The starting design is a nanobody (VHH) that lays all three of its CDR loops against a largely helical face of its target, the PRD domain protein EF_0829/AHA_3910 from Morganellaceae. Every structure and outcome here is computed, and none has been checked by experiment.

Target sequence: MVKNNLEPMEVTKELLLTISDRLKEIGSYTTNIQQQMMESHVKAMVLRAKTGELLPAVDKSLFTDISLESMQLAEQIINMLPGLAIEEAWLLSVHFEIARANS

Starting nanobody: QVKLQQSGGGLVQPGGSLRLSCAASESIDLAIRMGWYRQAPGNQRELVATIRFFGITRYADSVKGRFTISRDNAKNTVYLQMNNLEPGDTAVYYCNLAYLHDSGELYDYWGQGTQVTVSS

Predicted structure:
């Protein structure tokens, strides 16, 4: 659990380190461009957790093809922050599935 | 922000073929779903075909076996190959991308529309 009094930059760094370790454990990786997109997404997600801003509603059916492994990792990451809706995990999981497809 | 430029429509005889193209102004690697929709005058817009970023395709029953959706990520382009065209395929065809932005928000983008007319 990430401490709730850390600055957004420090929280983002901690989440990205966790993501990096978990992707390595499952033999997945991101390209440089994929990493930049994922880092920006995680940064924005951290800011939403701090401000309470919610994502617009999304259609859950868009994510039915995401692997259980990628979805479980995304759920782990969003659960490290307070107050994030489950839709954050669905959207974040896309990055992990793309990384999984690279191997 | 993402702009979609469509091309490839026109007038064709029944039994003929056309290939529609939809070129995106940005990489389509994060396009979670790409699709083609069509609308004939007086009708609602209907789904024709979709392709997910892992390659899973879906087609309307009326076009199965005749139409093929595909993508070329290197060219940031999605295609609809339309074979064995029938007068009932006459419509304006629209491409659509459901795109995951670097903010983590999901946006839909629509092309300008391409007229397809199947007439003898």

Numbering runs sequentially along each chain, not by an antibody scheme. In CDR1, I32 rests on a hydrophobic patch formed by target L62, F63 and V94. In CDR2, F53 covers target V94 and I98, while R52 forms a salt bridge with target D65. CDR3 sets L100 against target H41, L91, V94 and H95, and its backbone hydrogen-bonds to target S40, H41 and R48. Mutations always refer to the binder.

The first design, D102R, reverses the charge of a CDR3 residue that lies against target M37 and bonds through its backbone to S40 and H41. It outperforms the starting design in silico and becomes the current lead. Arginine makes the same contacts, so these do not explain the gain.

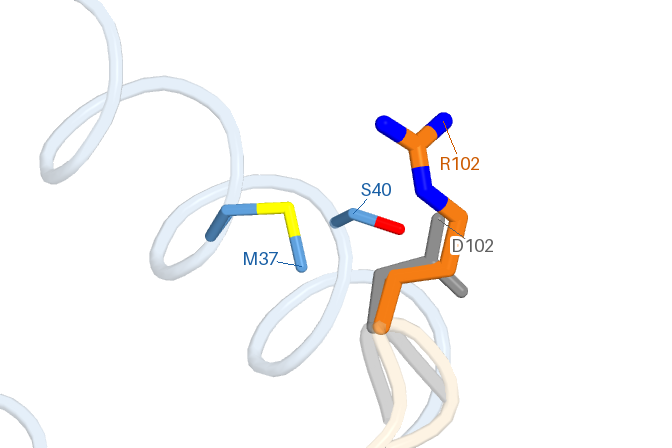
D102R beside target M37 and S40, with the old side chain in gray, the new one in orange and target residues in blue. These views use one predicted model apiece and draw its polar contacts as dashes; some don't hold up in repeat predictions, and the text doesn't count them.

R33Q removes the charge from a CDR1 residue resting on target L62. Predicted binding is stronger, and the mutation is kept. Glutamine still touches L62, while binder R58 gains a salt bridge to target D65 and binder L106 leaves target L91. A neutral side chain may be a better neighbour for the hydrophobic leucine.

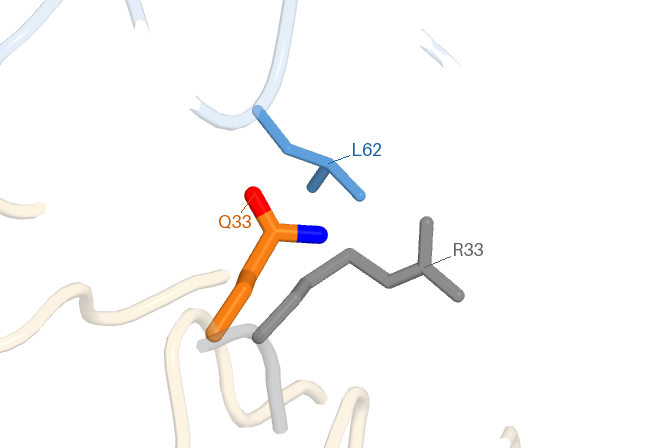
R33Q next to target L62.

G104Y puts an aromatic ring on a CDR3 glycine that only grazes target H41, R48, L55 and L91. The design underperforms the current lead in silico by a wide margin. Tyrosine bonds to the backbone of target M37 and contacts S40, H41 and A44, but binder L100 loses target V94 and H95, and binder R102 loses M37. The ring probably makes room for itself at its neighbours' expense.

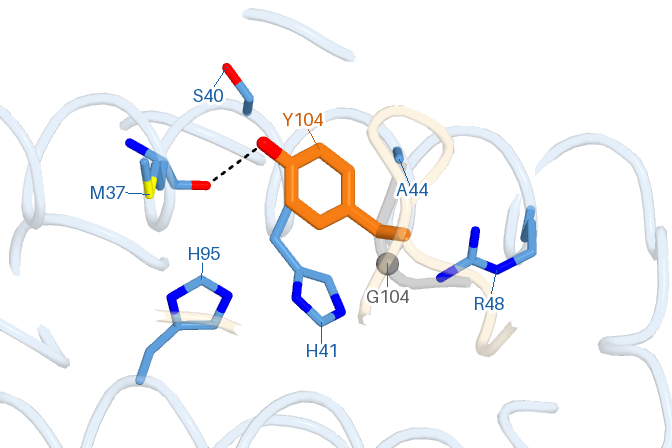
G104Y among target M37, S40, H41, A44, R48 and H95.

In CDR1, D29S replaces an aspartate that just brushes target I98. Predicted binding is essentially unchanged, and the aspartate stays. Serine finds no lasting partner, as suits a position at the rim of the interface.

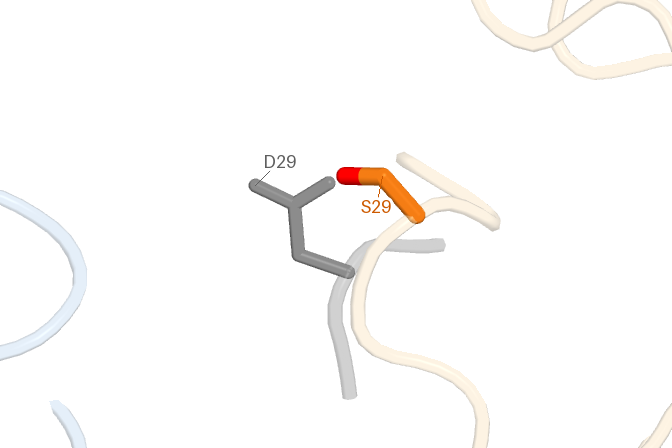
D29S, with no target residue near enough to be drawn.

S103G strips the side chain from the CDR3 residue whose backbone bonds to target R48. The design ties with the current lead in silico and is not adopted. Glycine keeps the bond, which suggests that the serine hydroxyl adds little.

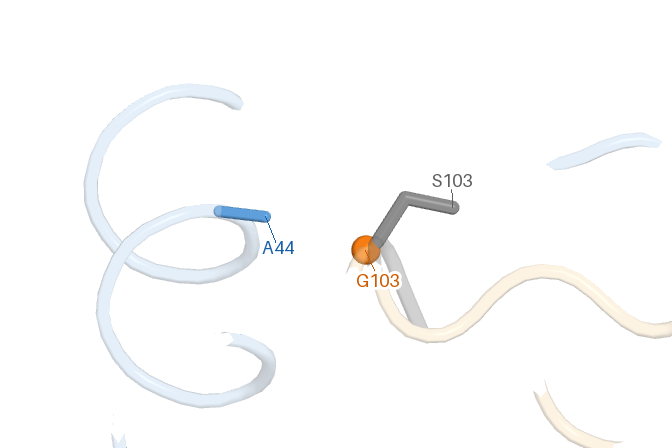
S103G near target A44.

R52V alters a CDR2 arginine that pairs with target D65, lies on L62, and hydrogen-bonds to T64 and the backbone of S61. The mutation is expected to hurt and is set aside. Valine retains only a glancing contact with D65. Short and nonpolar, it apparently cannot satisfy the polar groups of this target loop.

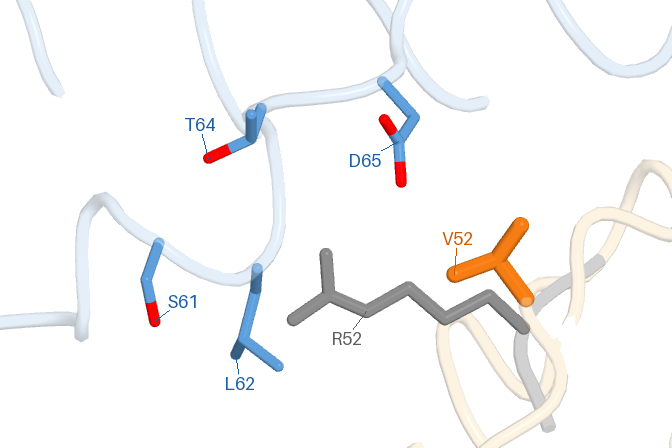
R52V facing target S61, L62, T64 and D65.

S103W returns to the serine with the backbone bond to target R48, this time adding bulk. Predicted binding holds level, so the serine remains. Tryptophan preserves that bond and reaches target A44, while binder R102 loses its backbone bond to target S40. With glycine and tryptophan both tolerated, the position seems to work mainly through its backbone.

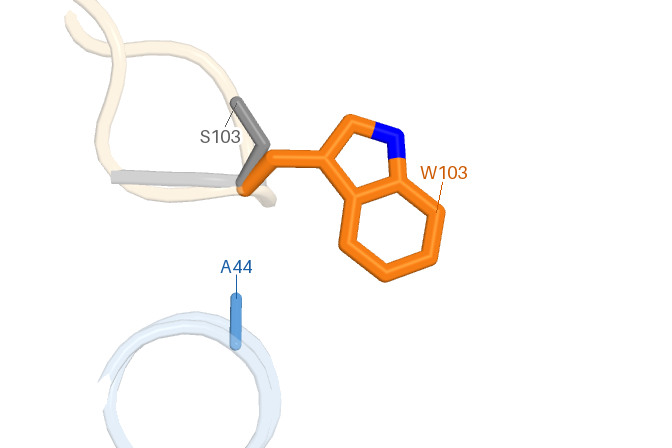
S103W alongside target A44.

F54W/Y99F/L100N spans two loops. In CDR2, F54 touches target E97 and A101; in CDR3, Y99 has no stable partner and L100 sits against target H41, L91, V94 and H95. Predicted binding is far weaker, and the set is dropped. Tryptophan contacts target D65, I66 and E97, but asparagine hardly engages the surface that leucine covered, and binder Q33, R52 and F53 each lose contact with a target neighbour. A polar amide on a largely nonpolar patch is a plausible cause, though no mutation is tested alone.

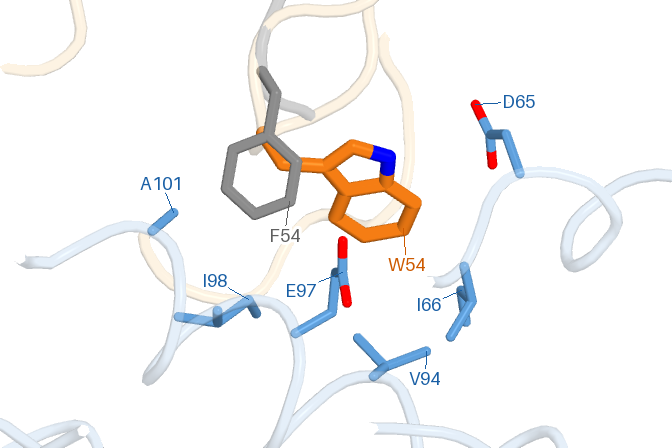
F54W with target D65, I66, V94, E97, I98 and A101.

I56H changes a CDR2 residue that leans on target D65. It is expected neither to help nor to hurt, and isoleucine is retained. Histidine also lies against D65, while the salt bridge from binder R58 disappears, hinting that this bridge is not essential.

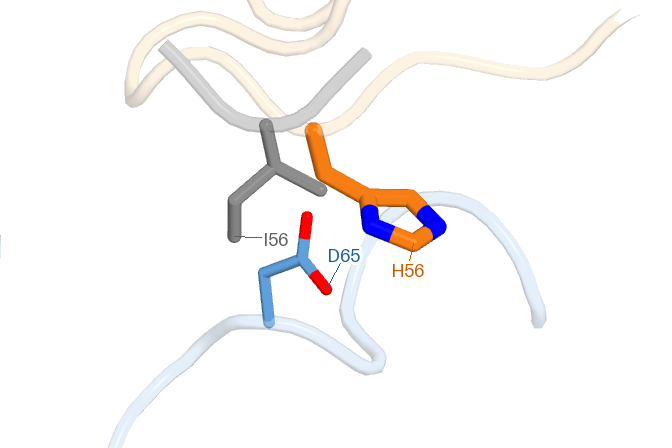
I56H beside target D65.

I32D substitutes aspartate for the CDR1 isoleucine on target L62, F63 and V94. The design underperforms severely in silico and is discarded. No reliable bound arrangement emerges, so new contacts cannot be described. The likely problem is the cost of taking a carboxylate out of water and burying it among hydrocarbon side chains.

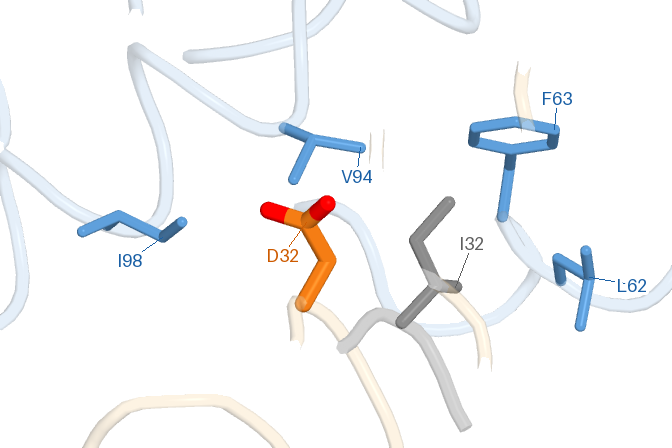
I32D with target L62, F63, V94 and I98.

L30I/F54L/S103N makes one change in each CDR. Binder L30 touches target M37 and I98, binder F54 touches target E97 and A101, and binder S103 holds the backbone bond to target R48. Together the mutations are expected to help, and this design becomes the current lead. The new residues keep those partners, except that I30 lets go of target I98. Elsewhere, binder L106 loses target V58 and binder E105 approaches the like-charged target E53. The contacts offer no clear reason for the gain.

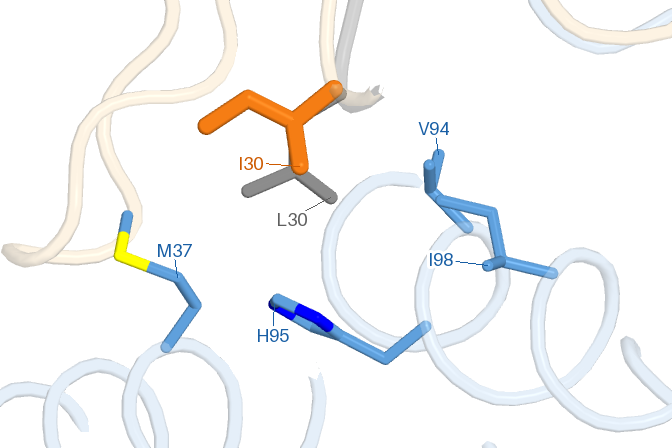
L30I near target M37, V94, H95 and I98.

R52N/A98I/Y99D changes the arginine that engages target S61, L62, T64 and D65, along with two CDR3 residues: A98, on target L62, and Y99, which has no regular contact. It outperforms the current lead in silico, and all three mutations are carried forward. Asparagine hydrogen-bonds to D65, the new isoleucine lies on L62, and the aspartate remains unpartnered. Nearby packing adjusts, with binder D29 reaching target M37 and binder L100 leaving target H95. Unlike valine, asparagine preserves a polar link to D65, and isoleucine may cover L62 more fully than alanine, but the credit cannot be divided.

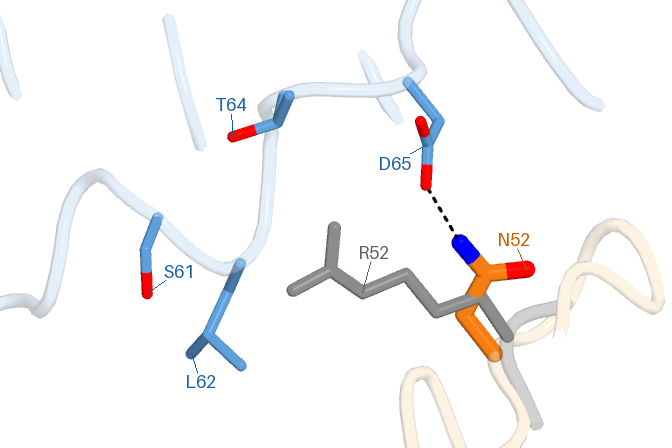
R52N facing target S61, L62, T64 and D65.

I30V/I32V/L106G shrinks three hydrophobic binder residues: I30 on target I98, I32 on target L62 and V94, and L106 of CDR3 on target L91. Predicted binding is much weaker, and the current lead stands. The nanobody shifts, bringing V30 against target Q34, M37, H95 and I98, while V32 keeps only L62 and G106 loses its hold. Binder R102 also gives up target M37 and its backbone bond to S40. Removing so much nonpolar bulk may unseat the loops.

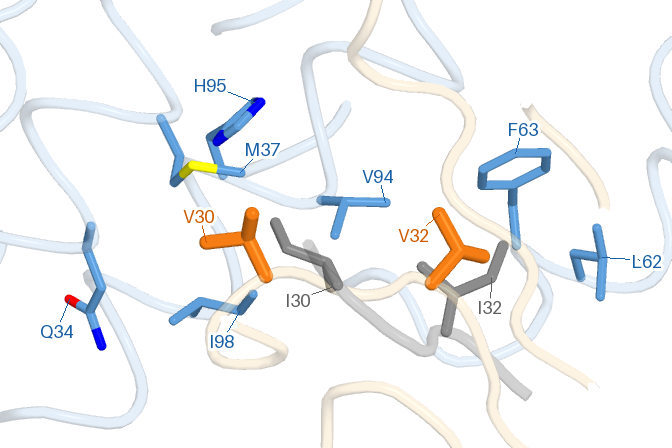
I30V and I32V among target Q34, M37, L62, F63, V94, H95 and I98.

I56N/G104L/L106G replaces the isoleucine on target D65, the glycine that skims target H41, R48, L55 and L91, and the leucine on target L91. The combination is expected to hurt greatly and is not kept. Asparagine bonds to D65, but the nanobody moves, leaving L104 and G106 in only faint contact with target E53 and P56, respectively. Binder I32 loses target V94, and binder R102 loses target M37. Bulk at 104 and glycine at 106 have each appeared in an earlier poor design, so either could contribute.

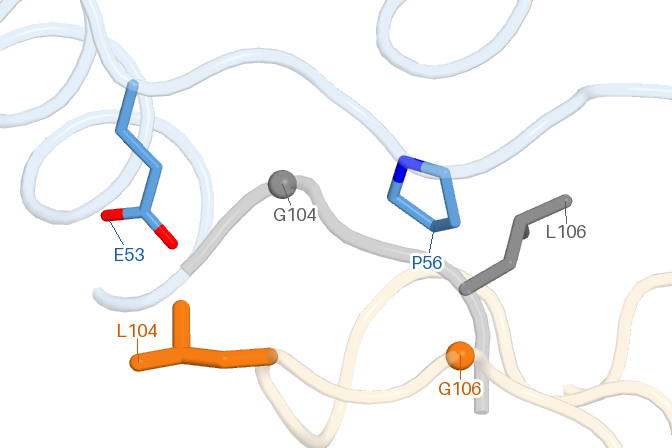
G104L and L106G near target E53 and P56, with the old binder laid onto the new pose.

I32V/F53L/E105L alters the isoleucine on target L62 and V94, the phenylalanine on target I66, V94, E97 and I98, and the CDR3 glutamate near target E53. In silico it performs on a par with the current lead, which stays in place. Valine keeps V94, L53 keeps only target I98, and L105 grazes target R48, L55 and P56, while binder I30 gains target V94. Relief of charge repulsion might offset the lost packing, or each change might simply matter little.

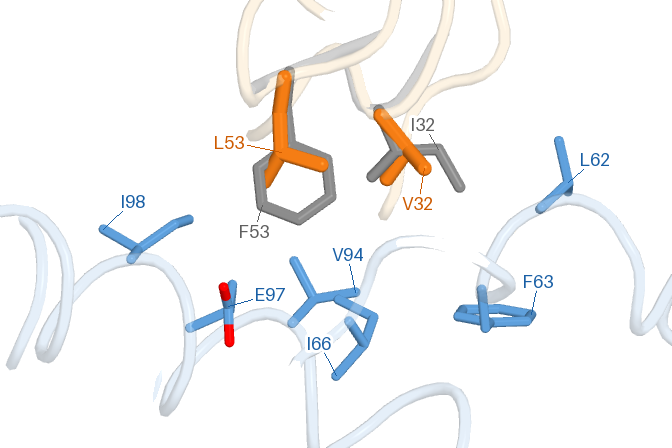
F53L and I32V with target L62, F63, I66, V94, E97 and I98.

L54Y/I98Y/N103V changes binder L54, on target D65 and E97, binder I98, on target L62, and binder N103, whose backbone bonds to target R48. Predicted binding is weaker, and the mutations are dropped. Y54 hydrogen-bonds to E97 but leaves D65, Y98 stays on L62, and V103 adds target A44 while keeping its backbone bond. Binder I32 regains target F63, but binder R102 loses target M37. The tyrosines may fit less comfortably than the aliphatic residues, although the contacts do not settle the cause.

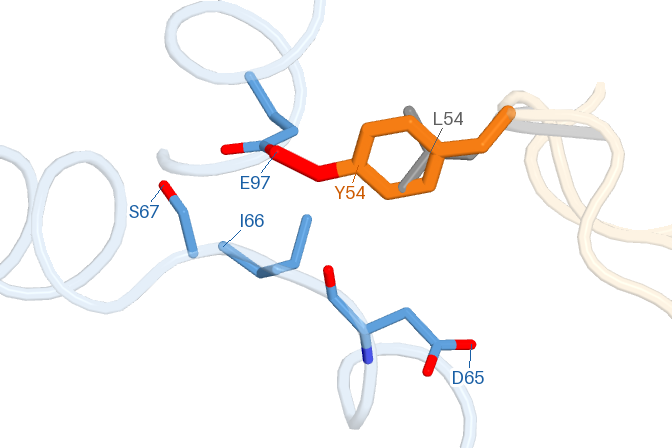
L54Y beside target D65, I66, S67 and E97.

The best design overall carries L30I/R33Q/R52N/F54L/A98I/Y99D/D102R/S103N. It far outperforms the starting nanobody in silico, and its interface is predicted with confidence.

Final nanobody: QVKLQQSGGGLVQPGGSLRLSCAASESIDIAIQMGWYRQAPGNQRELVATINFLGITRYADSVKGRFTISRDNAKNTVYLQMNNLEPGDTAVYYCNLIDLHRNGELYDYWGQGTQVTVSS

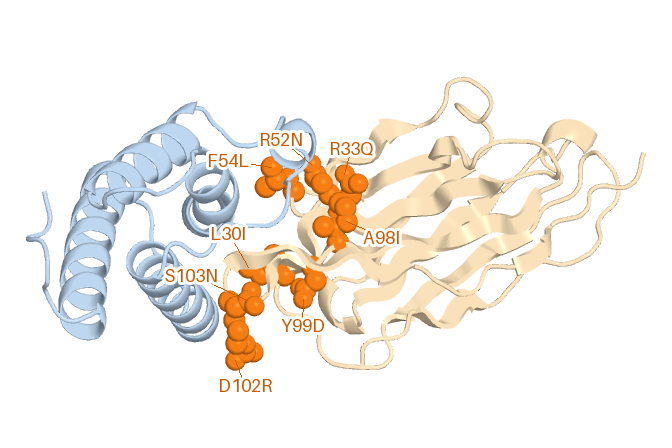
The final complex, with the target in pale blue, the binder in pale orange and side chains that differ from the start as orange spheres.

For this target, the predictions favor a binder that covers the nonpolar surface around target L62, L91, V94 and I98 with hydrophobic side chains. Binder I30, I32, F53, I98, L100 and L106 do that work, with neutral Q33 preferred over arginine beside target L62. At the edge of this surface, target D65 appears to want a hydrogen-bonding partner at binder position 52, where arginine or asparagine serves. Target S40, H41 and R48 are held by the backbone of binder positions 102 and 103; arginine is favored over aspartate at 102, whereas 103 accepts side chains of very different sizes.

The predictions argue against aspartate at binder position 32, valine at 52 and a bulky replacement for G104. Less certainly, because these changes come only in combinations, they also disfavor a polar residue at 100, glycine at 106, and tyrosines at 54 and 98.